User: The target is a bacterial HEPN domain-containing protein: MPRNAEGYYLEWLKKAEEDALSIEAILKEKGAPSTGCFLSQQMAEKYLKGLLVFHEQSFPKVHDLLQLESLLLDPEPGVGKLHQDLNFLNRYYIETRYPGDYAEFSWNECHEAYQSACRVKEFVLSKIPPH

The starting nanobody, numbered sequentially, is: QVQLVESGGGLVQAGGSLRLSCAASGFTISKTGSGWYRQAPGKEREFVAAINSSGSSTYYADSVKGRFTISRDNAKNTVYLQMNSLKPEDTAVYYCAVVGESDADDGRFERYWGQGTQVTVSS

The predicted pose of the binder on its target:
């Protein structure tokens, strides 16, 4: 049996769910939609890193979701189905770092970003046994 | 010098077949999974198929399942995509994606894309 008693992957999943809670609060209370988009990228990043840790794979300190997808192709070839979601979410990390490139992202984009992050969550949780 | 060379694309009539190859040089692909992606004009790049490092596990996009077969030959450092029963909607530039270990020897991994090979399926 693989040893996941260390629980380190669970800490990644827990931090990803904290982002999800923050996004839901932003959506409910009409917060900042650009922050909701950024947190959606962060939520997906943390779920993918949790899955990598679950498979006992090392990974660099990166925010590029497509690099994480590529690393996961070995243990989970099905991660490729998330490619368009991950490519879409990638923009919210890069575009929110430079104030001159800020667009005010719409509420529709925020909802779409969260939907993409939720699809990533569903994929990741489908590969990890219940605990 | 890391290189990925896709080949095997071309013009084919609907119902035909093509075999794509992705040969890696300058690094070894036998420890990583590999995938094929495609991008049609005016559309975002989309996933086609993936294979794990040993070749024991594969996954296909629904649109190609049953028609396409991904495989690998680790001795030749090459990944393949056999495309059968081709349709006009398969028309795209096809890219292979692999992950290789960073030259910095710091445990980092880098994603590499090939330049792509054009597949055109006429009706």
């Amino acid at each position: 049996m693989p040893r996941n008693a260390e629980g380190y992957y669970l800490e990644w999943l827990k931090k990803a769910e904290e982002d999800a809670l923050s996004i839901e609060a932003i959506l409910k209370e009409k917060g900042a939609p650009s922050t909701g988009c950024f947190l959606s990228q962060q939520m997906a990043e943390k779920y993918l890193k949790g899955l990598l840790v679950f498979h006992e794979q090392s990974f660099p300190k990166v925010h590029d979701l497509l690099q994480l997808e590529s690393l996961l192709l070995d243990p989970e070839p099905g991660v490729g189905k998330l490619h368009q979601d991950l490519n879409f979410l990638n923009r919210y990390y890069i575009e929110t770092r430079y104030p001159g490139d800020y667009a005010e992202f719409s509420w529709n984009e925020c909802h779409e970003a969260y939907q993409s992050a939720c699809r990533v969550k569903e994929f990741v949780l489908s590969k990890i046994p219940p605990h | 010098q890391v290189q990925l060379v896709e080949s095997g694309g071309g013009l084919v009539q609907a119902g035909g077949s093509l075999r794509l190859s992705c040969a890696a040089s300058g690094f070894t692909i036998s420890k990583t999974g590999s995938g094929w992606y495609r991008q049609a004009p005016g559309k975002e790049r989309e996933f086609v198929a993936a294979i794990n490092s040993s070749g024991s596990s594969t996954y296909y996009a629904d649109s190609v399942k049953g028609r396409f077969t991904i495989s690998r030959d680790n001795a030749k450092n090459t990944v393949y995509l056999q495309m059968n029963s081709l349709k006009p909607e398969d028309t795209a530039v096809y890219y292979c994606a692999v992950v290789g270990e960073s030259d910095a020897d710091d445990g980092r991994f880098e994603r590499y894309w090939g330049q792509g090979t054009q597949v055109t399926v006429s009706s």

Advisor: Every structure and binding outcome here is computed; none comes from measurement.

User: What does p.Val99Ala+p.Phe109Tyr+p.Arg111Leu do in CDR3? Val99 rests on target Ser70 and Leu71, Phe109 contacts target Gln67 and Leu71, and Arg111 contacts target Leu66 and Ser70 while salt-bridging Asp64.

Advisor: Predicted affinity rises, making this candidate the baseline. All three new residues lie against target Ser70, with Tyr109 also on Leu71 and Leu111 on Glu69. The salt bridge goes, so snug packing may matter more here than charge pairing.

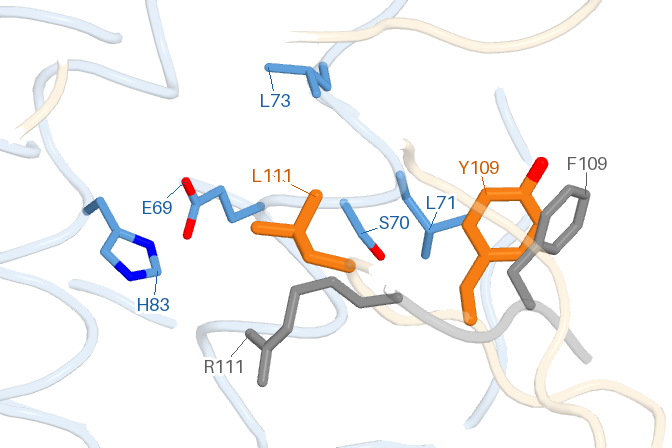
p.Arg111Leu and p.Phe109Tyr near target Glu69, Ser70 and Leu71, with old side chains gray, new ones orange and target residues blue. Each close-up shows one of several predicted models, with close polar atoms joined by dashes; the discussion ignores those that don't recur across predictions.

User: And p.Ser34Val in CDR1, where serine grazes target Leu73?

Advisor: It comes out ahead in the prediction and is carried forward. Valine also only grazes Leu73, but the nanobody shifts, bringing framework Tyr37 against target Glu69 and Arg45 against target His83. The benefit is probably indirect, with the branched side chain changing how the nanobody sits.

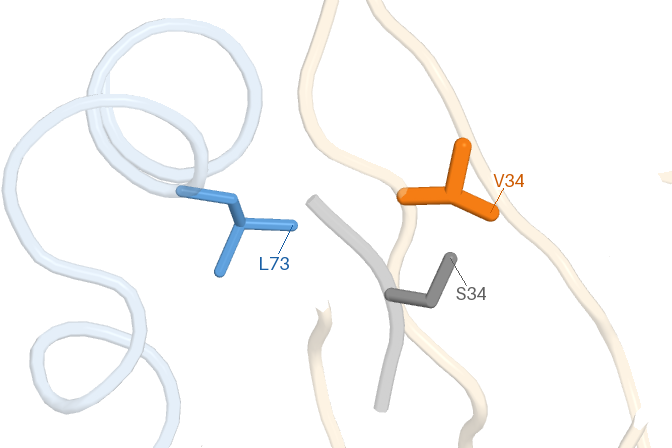
p.Ser34Val beside target Leu73.

User: What about p.Gly33Ile+p.Ala99Tyr? Gly33 skims target Leu73 and Asp74; Ala99 touches target Ser70 and Leu71, its backbone hydrogen-bonding to Ser70.

Advisor: This is expected to be a far weaker binder. No reliable binding arrangement emerges, perhaps because one or both larger side chains crowd the target helix.

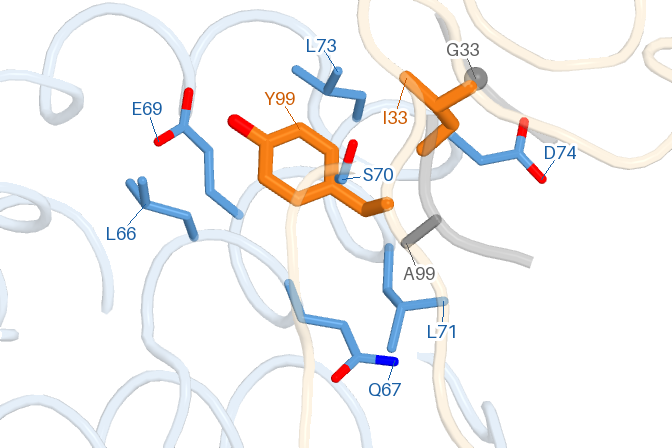
p.Ala99Tyr and p.Gly33Ile overlaid on the baseline pose, near target Ser70, Leu71, Leu73 and Asp74.

User: How does p.Arg108Asp fare? This CDR3 arginine has no consistent contact in the baseline.

Advisor: It is predicted to be neutral, and the baseline stands. Aspartate only brushes target Pro60, so the reversed charge probably has little to act on.

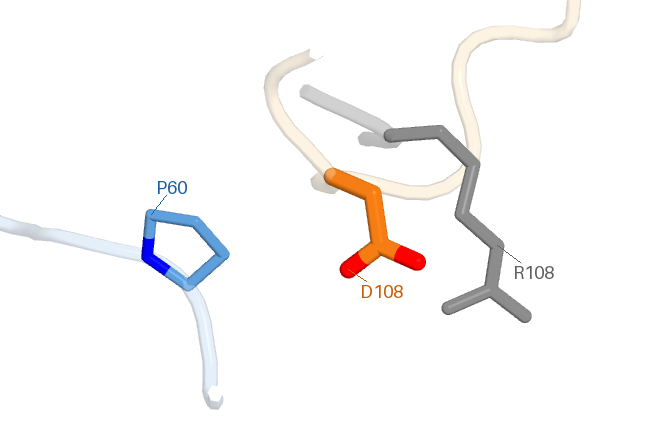
p.Arg108Asp near target Pro60.

User: What happens with p.Val34Pro+p.Tyr109Phe? Val34 grazes target Leu73; Tyr109 lies against target Pro60 and Leu71, with a backbone hydrogen bond to Gln67.

Advisor: Predicted affinity falls steeply. The model cannot place the nanobody with confidence. Proline may distort the backbone, though the missing tyrosine hydroxyl could also contribute.

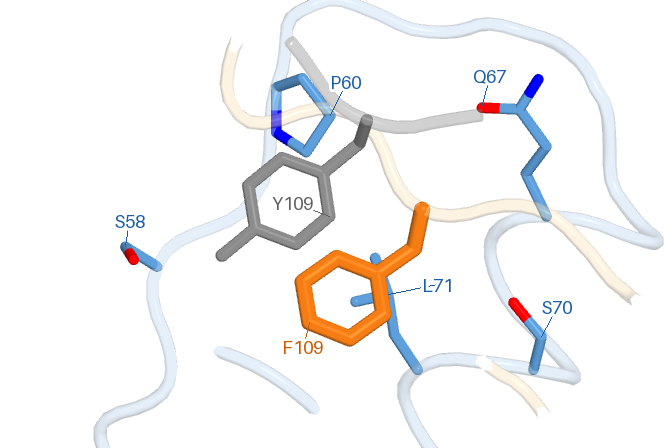
p.Tyr109Phe near target Pro60, Gln67 and Leu71.

User: And p.Gly33Ser+p.Ser53Ala+p.Ser57Arg? Gly33 skims target Leu73 and Asp74. In CDR2, Ser53 hydrogen-bonds to target Asp74 through both backbone and side chain, while Ser57 brushes target Pro77.

Advisor: The candidate comes out far behind in the prediction. Ser33 bonds to target Leu73 and Asp74, but Ala53 and Arg57 find no stable partner, and the shifted nanobody loses framework contacts with target Glu69 and His83. The new bonds apparently cannot make up for those losses.

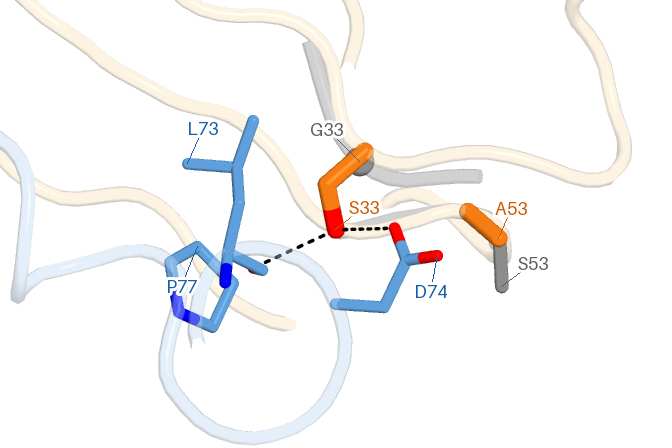
p.Gly33Ser and p.Ser53Ala near target Leu73, Asp74 and Pro77, with the baseline overlaid on the new pose.

User: What of p.Asn52Met+p.Val98Tyr+p.Leu111Tyr? Asn52 rests on target Asp74, Val98 grazes target Ser70, and Leu111 sits against target Leu66.

Advisor: Together they are predicted to be strongly deleterious. Met52 adds target Pro77, Tyr98 stays peripheral, and Tyr111 moves to target Gln67. CDR3 loses backbone hydrogen bonds to target Ser70 and Gln67, suggesting that the added bulk displaces it.

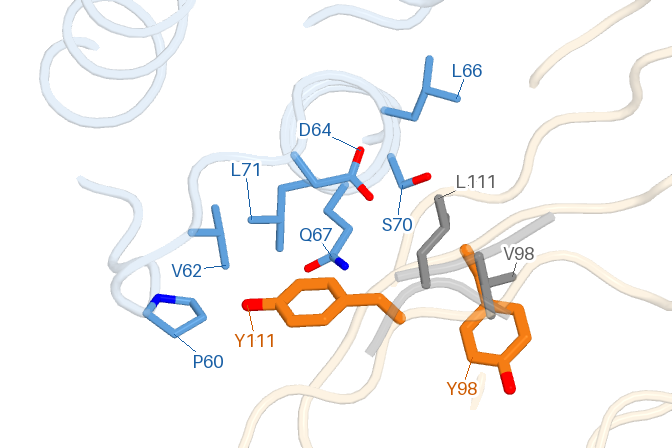
p.Leu111Tyr and p.Val98Tyr near target Leu66, Gln67 and Ser70.

User: How about p.Val34Gln+p.Thr58Trp+p.Tyr109Leu? Val34 and Thr58 lightly touch target Leu73 and Pro77 respectively; Tyr109 engages target Pro60, Gln67 and Leu71.

Advisor: A much weaker binder is expected. Gln34 and Trp58 remain marginal, and Leu109 keeps only target Leu71. Leucine may be too short to span the ring's patch, although its effect is not isolated.

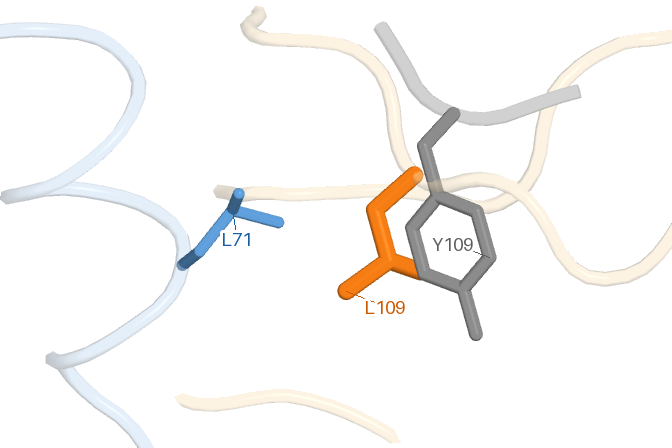
p.Tyr109Leu beside target Leu71, with the baseline overlaid on the new pose.

User: What does p.Gly35Asn+p.Ala99Phe do? Gly35, in CDR1, skims target Leu73, and Ala99 lies against target Ser70 and Leu71.

Advisor: Predicted affinity falls sharply. The nanobody docks differently, and neither new residue holds a lasting contact. The original arrangement probably lacks room for one or both.

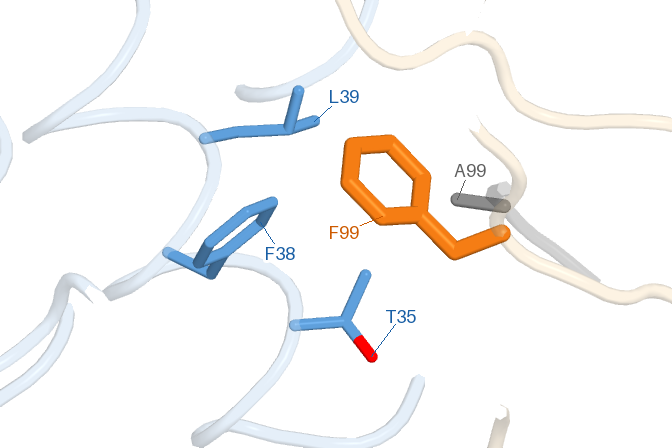
p.Ala99Phe near target Thr35, Phe38 and Leu39, with the baseline overlaid on the new pose.

User: And p.Gly35Thr+p.Ala50Pro+p.Tyr109Thr? Gly35 skims target Leu73, CDR2's Ala50 rests on target Pro77, and Tyr109 engages target Pro60, Gln67 and Leu71.

Advisor: This lands far behind in the prediction. No dependable complex forms. Crowding at 35, backbone strain at 50 and the lost ring at 109 are all plausible causes.

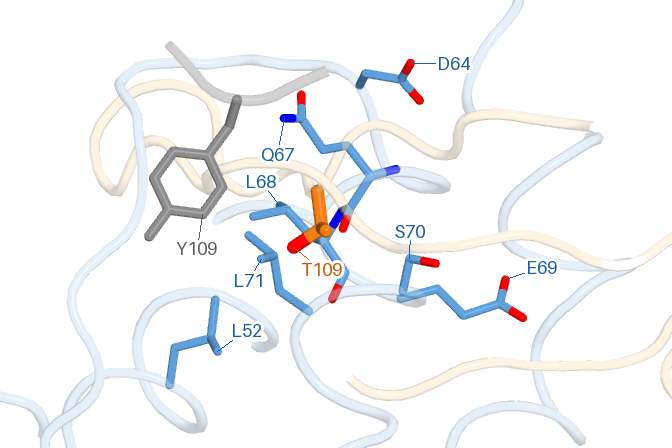
p.Tyr109Thr overlaid on the baseline pose, near target Gln67, Ser70 and Leu71.

User: What about p.Gly35Tyr+p.Leu111Val, with Gly35 near target Leu73 and Leu111 against target Leu66?

Advisor: The pair is predicted to be severely deleterious. The nanobody's placement is again uncertain. Asparagine, threonine and tyrosine at 35 all accompany large losses, hinting at little room there, though none appears alone.

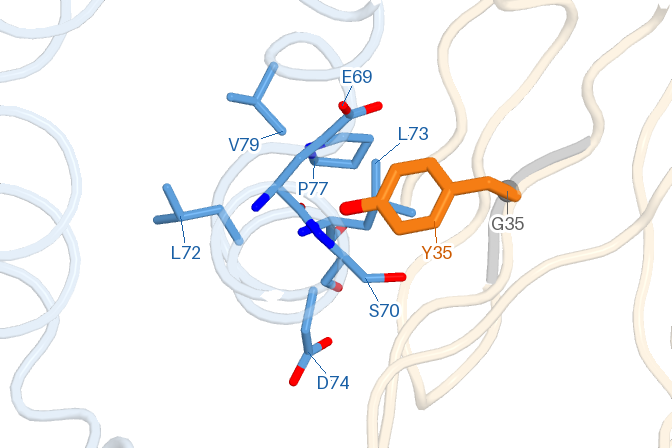
p.Gly35Tyr overlaid on the baseline pose, near target Ser70, Leu73 and Asp74.

User: How does p.Tyr59Leu fare? This CDR2 tyrosine covers target Pro77, Gly78 and Lys81.

Advisor: Predicted affinity falls a long way. Leucine touches the same residues, nanobody Asp62 gains a salt bridge to target Lys81, and Ala99 loses its bond to target Ser70. A branched side chain may suit this surface poorly, but the contacts do not explain so large a drop.

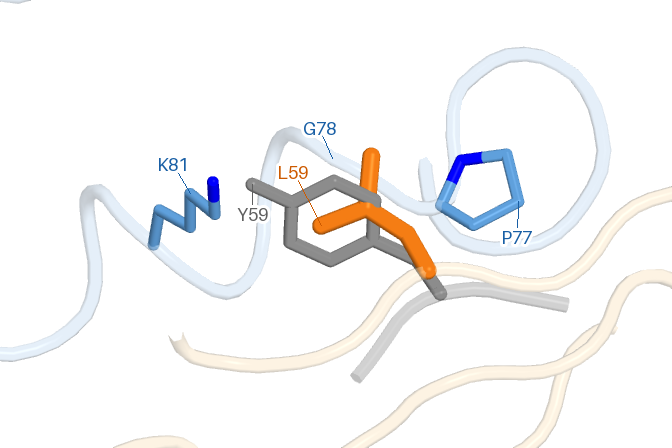
p.Tyr59Leu against target Pro77, Gly78 and Lys81.

User: And p.Asp105Ser, at a CDR3 position without a regular target partner?

Advisor: Predicted affinity is essentially unchanged, so the baseline stays. Serine finds no partner either, suggesting that this position lies outside the interface.

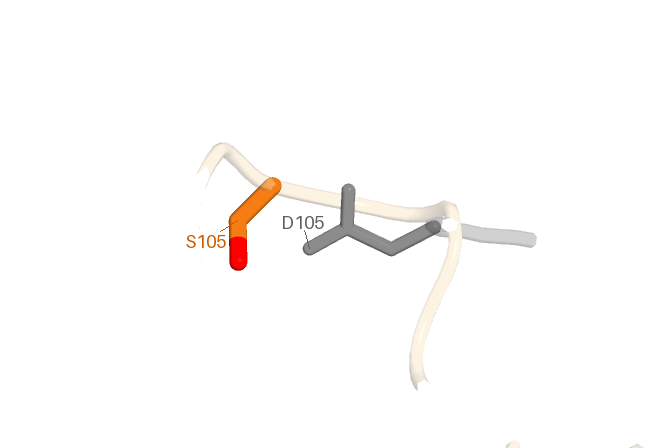
p.Asp105Ser with the baseline overlaid on the new pose and no target residue close enough to draw.

User: What does p.Asn52Gly do, given that Asn52 rests on target Asp74?

Advisor: It is expected to make a far weaker binder. Glycine merely brushes target Asp74 and Pro77, and CDR3 loses its backbone bonds to target Ser70 and Gln67. Asparagine's compact, polar side chain probably helps seat the whole nanobody.

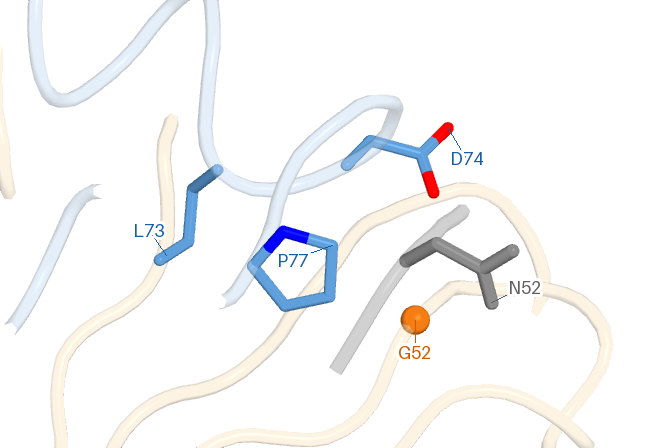
p.Asn52Gly near target Leu73, Asp74 and Pro77.

User: What about p.Tyr59Phe+p.Glu110Gly? Tyr59 covers target Pro77, Gly78 and Lys81; Glu110, in CDR3, grazes target Gln67.

Advisor: The pair is predicted to be beneficial and becomes the baseline. Both positions keep their contacts, while Ala99's bond to target Ser70 disappears, so that bond seems dispensable. A less polar ring or a more flexible loop might help, but the contacts do not say which.

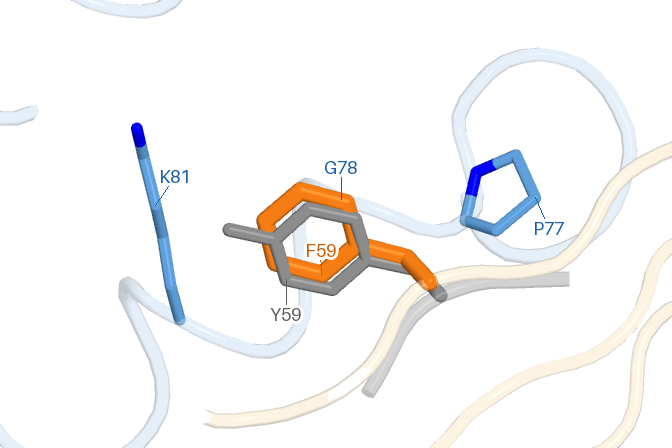
p.Tyr59Phe against target Pro77, Gly78 and Lys81.

User: And p.Val34Arg+p.Phe59Gly+p.Leu111Gly? Val34 grazes target Leu73, Phe59 covers target Pro77, Gly78 and Lys81, and Leu111 touches target Leu66 and Gln67.

Advisor: It comes out about level in the prediction, leaving the baseline in place. All three new residues make only glancing contact. New contacts from nanobody Gly33, Phe47 and Ala50 to target Asp74, Lys81 and Leu73, respectively, may compensate. A ring at 59 is apparently not essential in every setting.

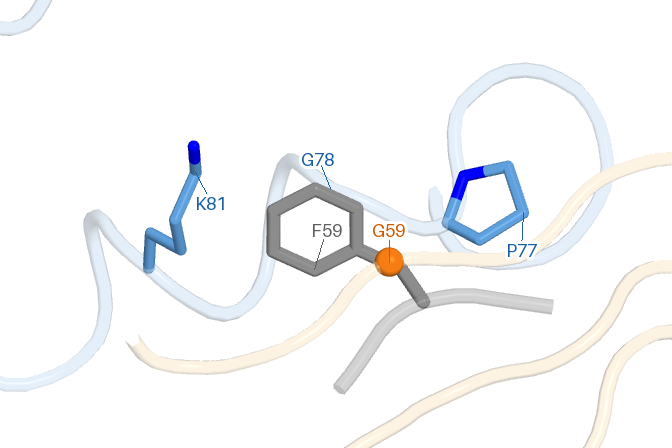
p.Phe59Gly near target Pro77, Gly78 and Lys81.

User: How about p.Phe59Tyr+p.Ala99Pro+p.Tyr109Phe? Phe59 covers target Pro77, Gly78 and Lys81, Ala99 touches target Ser70 and Leu71, and Tyr109 engages target Pro60, Gln67 and Leu71.

Advisor: This candidate comes out behind in the prediction. Tyr59 keeps only target Gly78, Pro99 trades target Leu71 for Leu73, and Phe109 touches only target Gln67. Losing those contacts, along with framework ones at target Glu69 and His83, likely outweighs the gains.

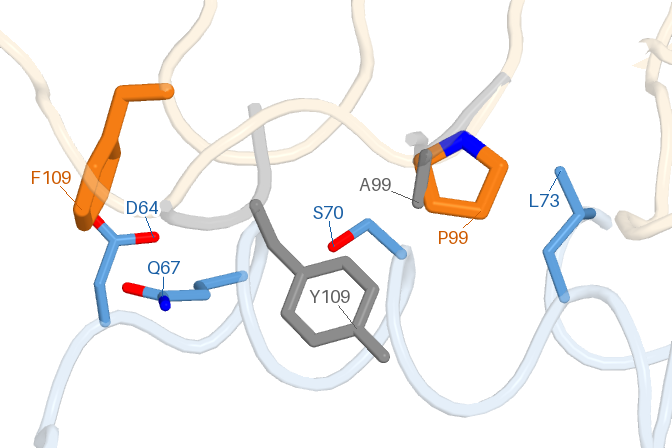
p.Tyr109Phe and p.Ala99Pro near target Gln67, Ser70 and Leu73, with the baseline overlaid on the new pose.

User: And p.Gly33Thr+p.Phe59Tyr+p.Tyr109Phe? Gly33 skims target Leu73 and Asp74, while Phe59 and Tyr109 start with the same partners as before.

Advisor: Predicted affinity falls heavily. Thr33 bonds to target Leu73 and Asp74, but Tyr59 loses target Lys81 and Phe109 loses target Pro60 and Gln67. As with Ser33, the nanobody shifts and sheds framework contacts, so a side chain at 33 may push it out of position.

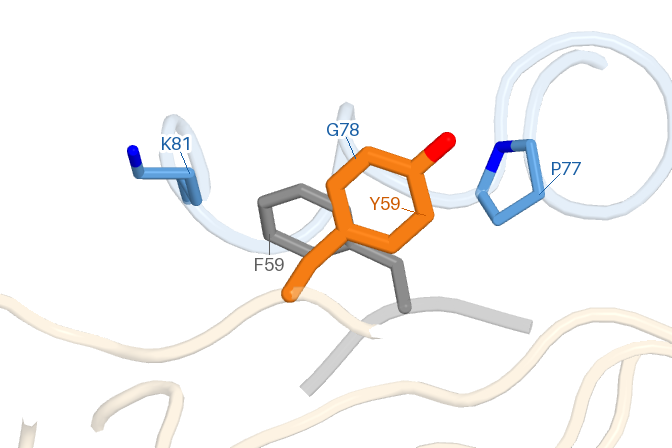
p.Phe59Tyr near target Pro77, Gly78 and Lys81.

User: Which design is best overall?

Advisor: The one carrying p.Ser34Val+p.Tyr59Phe+p.Val99Ala+p.Phe109Tyr+p.Glu110Gly+p.Arg111Leu. It has a confidently modelled interface and is expected to be a far stronger binder than the start.

Its sequence is: QVQLVESGGGLVQAGGSLRLSCAASGFTISKTGVGWYRQAPGKEREFVAAINSSGSSTFYADSVKGRFTISRDNAKNTVYLQMNSLKPEDTAVYYCAVAGESDADDGRYGLYWGQGTQVTVSS

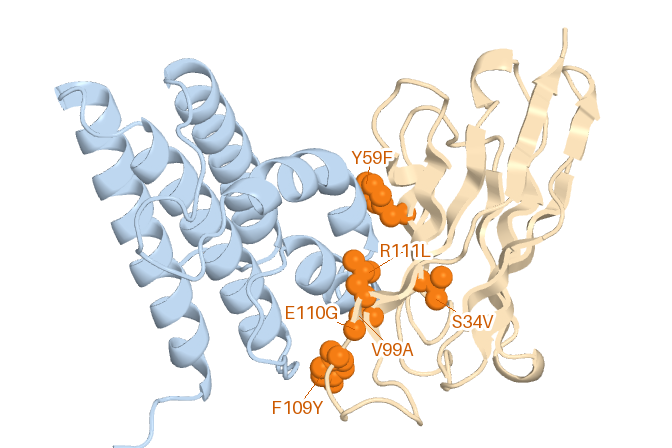
The final complex, with the target pale blue, the nanobody pale orange and side chains that differ from the start as orange spheres.

User: What does this target want from a binder?

Advisor: The predictions favor a close fit along its helices. In CDR3, that means small Ala99 against target Ser70 and Leu71, aromatic Tyr109 spanning target Pro60, Gln67 and Leu71, and nonpolar Leu111 on target Leu66. In CDR2, polar Asn52 and Ser53 meet target Asp74, while Ala50 and Phe59 cover the surface around target Pro77. Framework Tyr37, Arg45, Phe47 and Trp113 hold the patch formed by target Glu69, Gly80, His83 and Gln84, apparently helped indirectly by Val34.

On the nanobody, the predictions disfavor glycine at 52 and leucine at 59. They also argue against side chains at 33 or 35, rings at 99 and replacing Tyr109, though that evidence comes from combined mutations. Positions 105 and 108 appear tolerant, and extra hydrogen bonds seem to offer little when the framework loses its hold.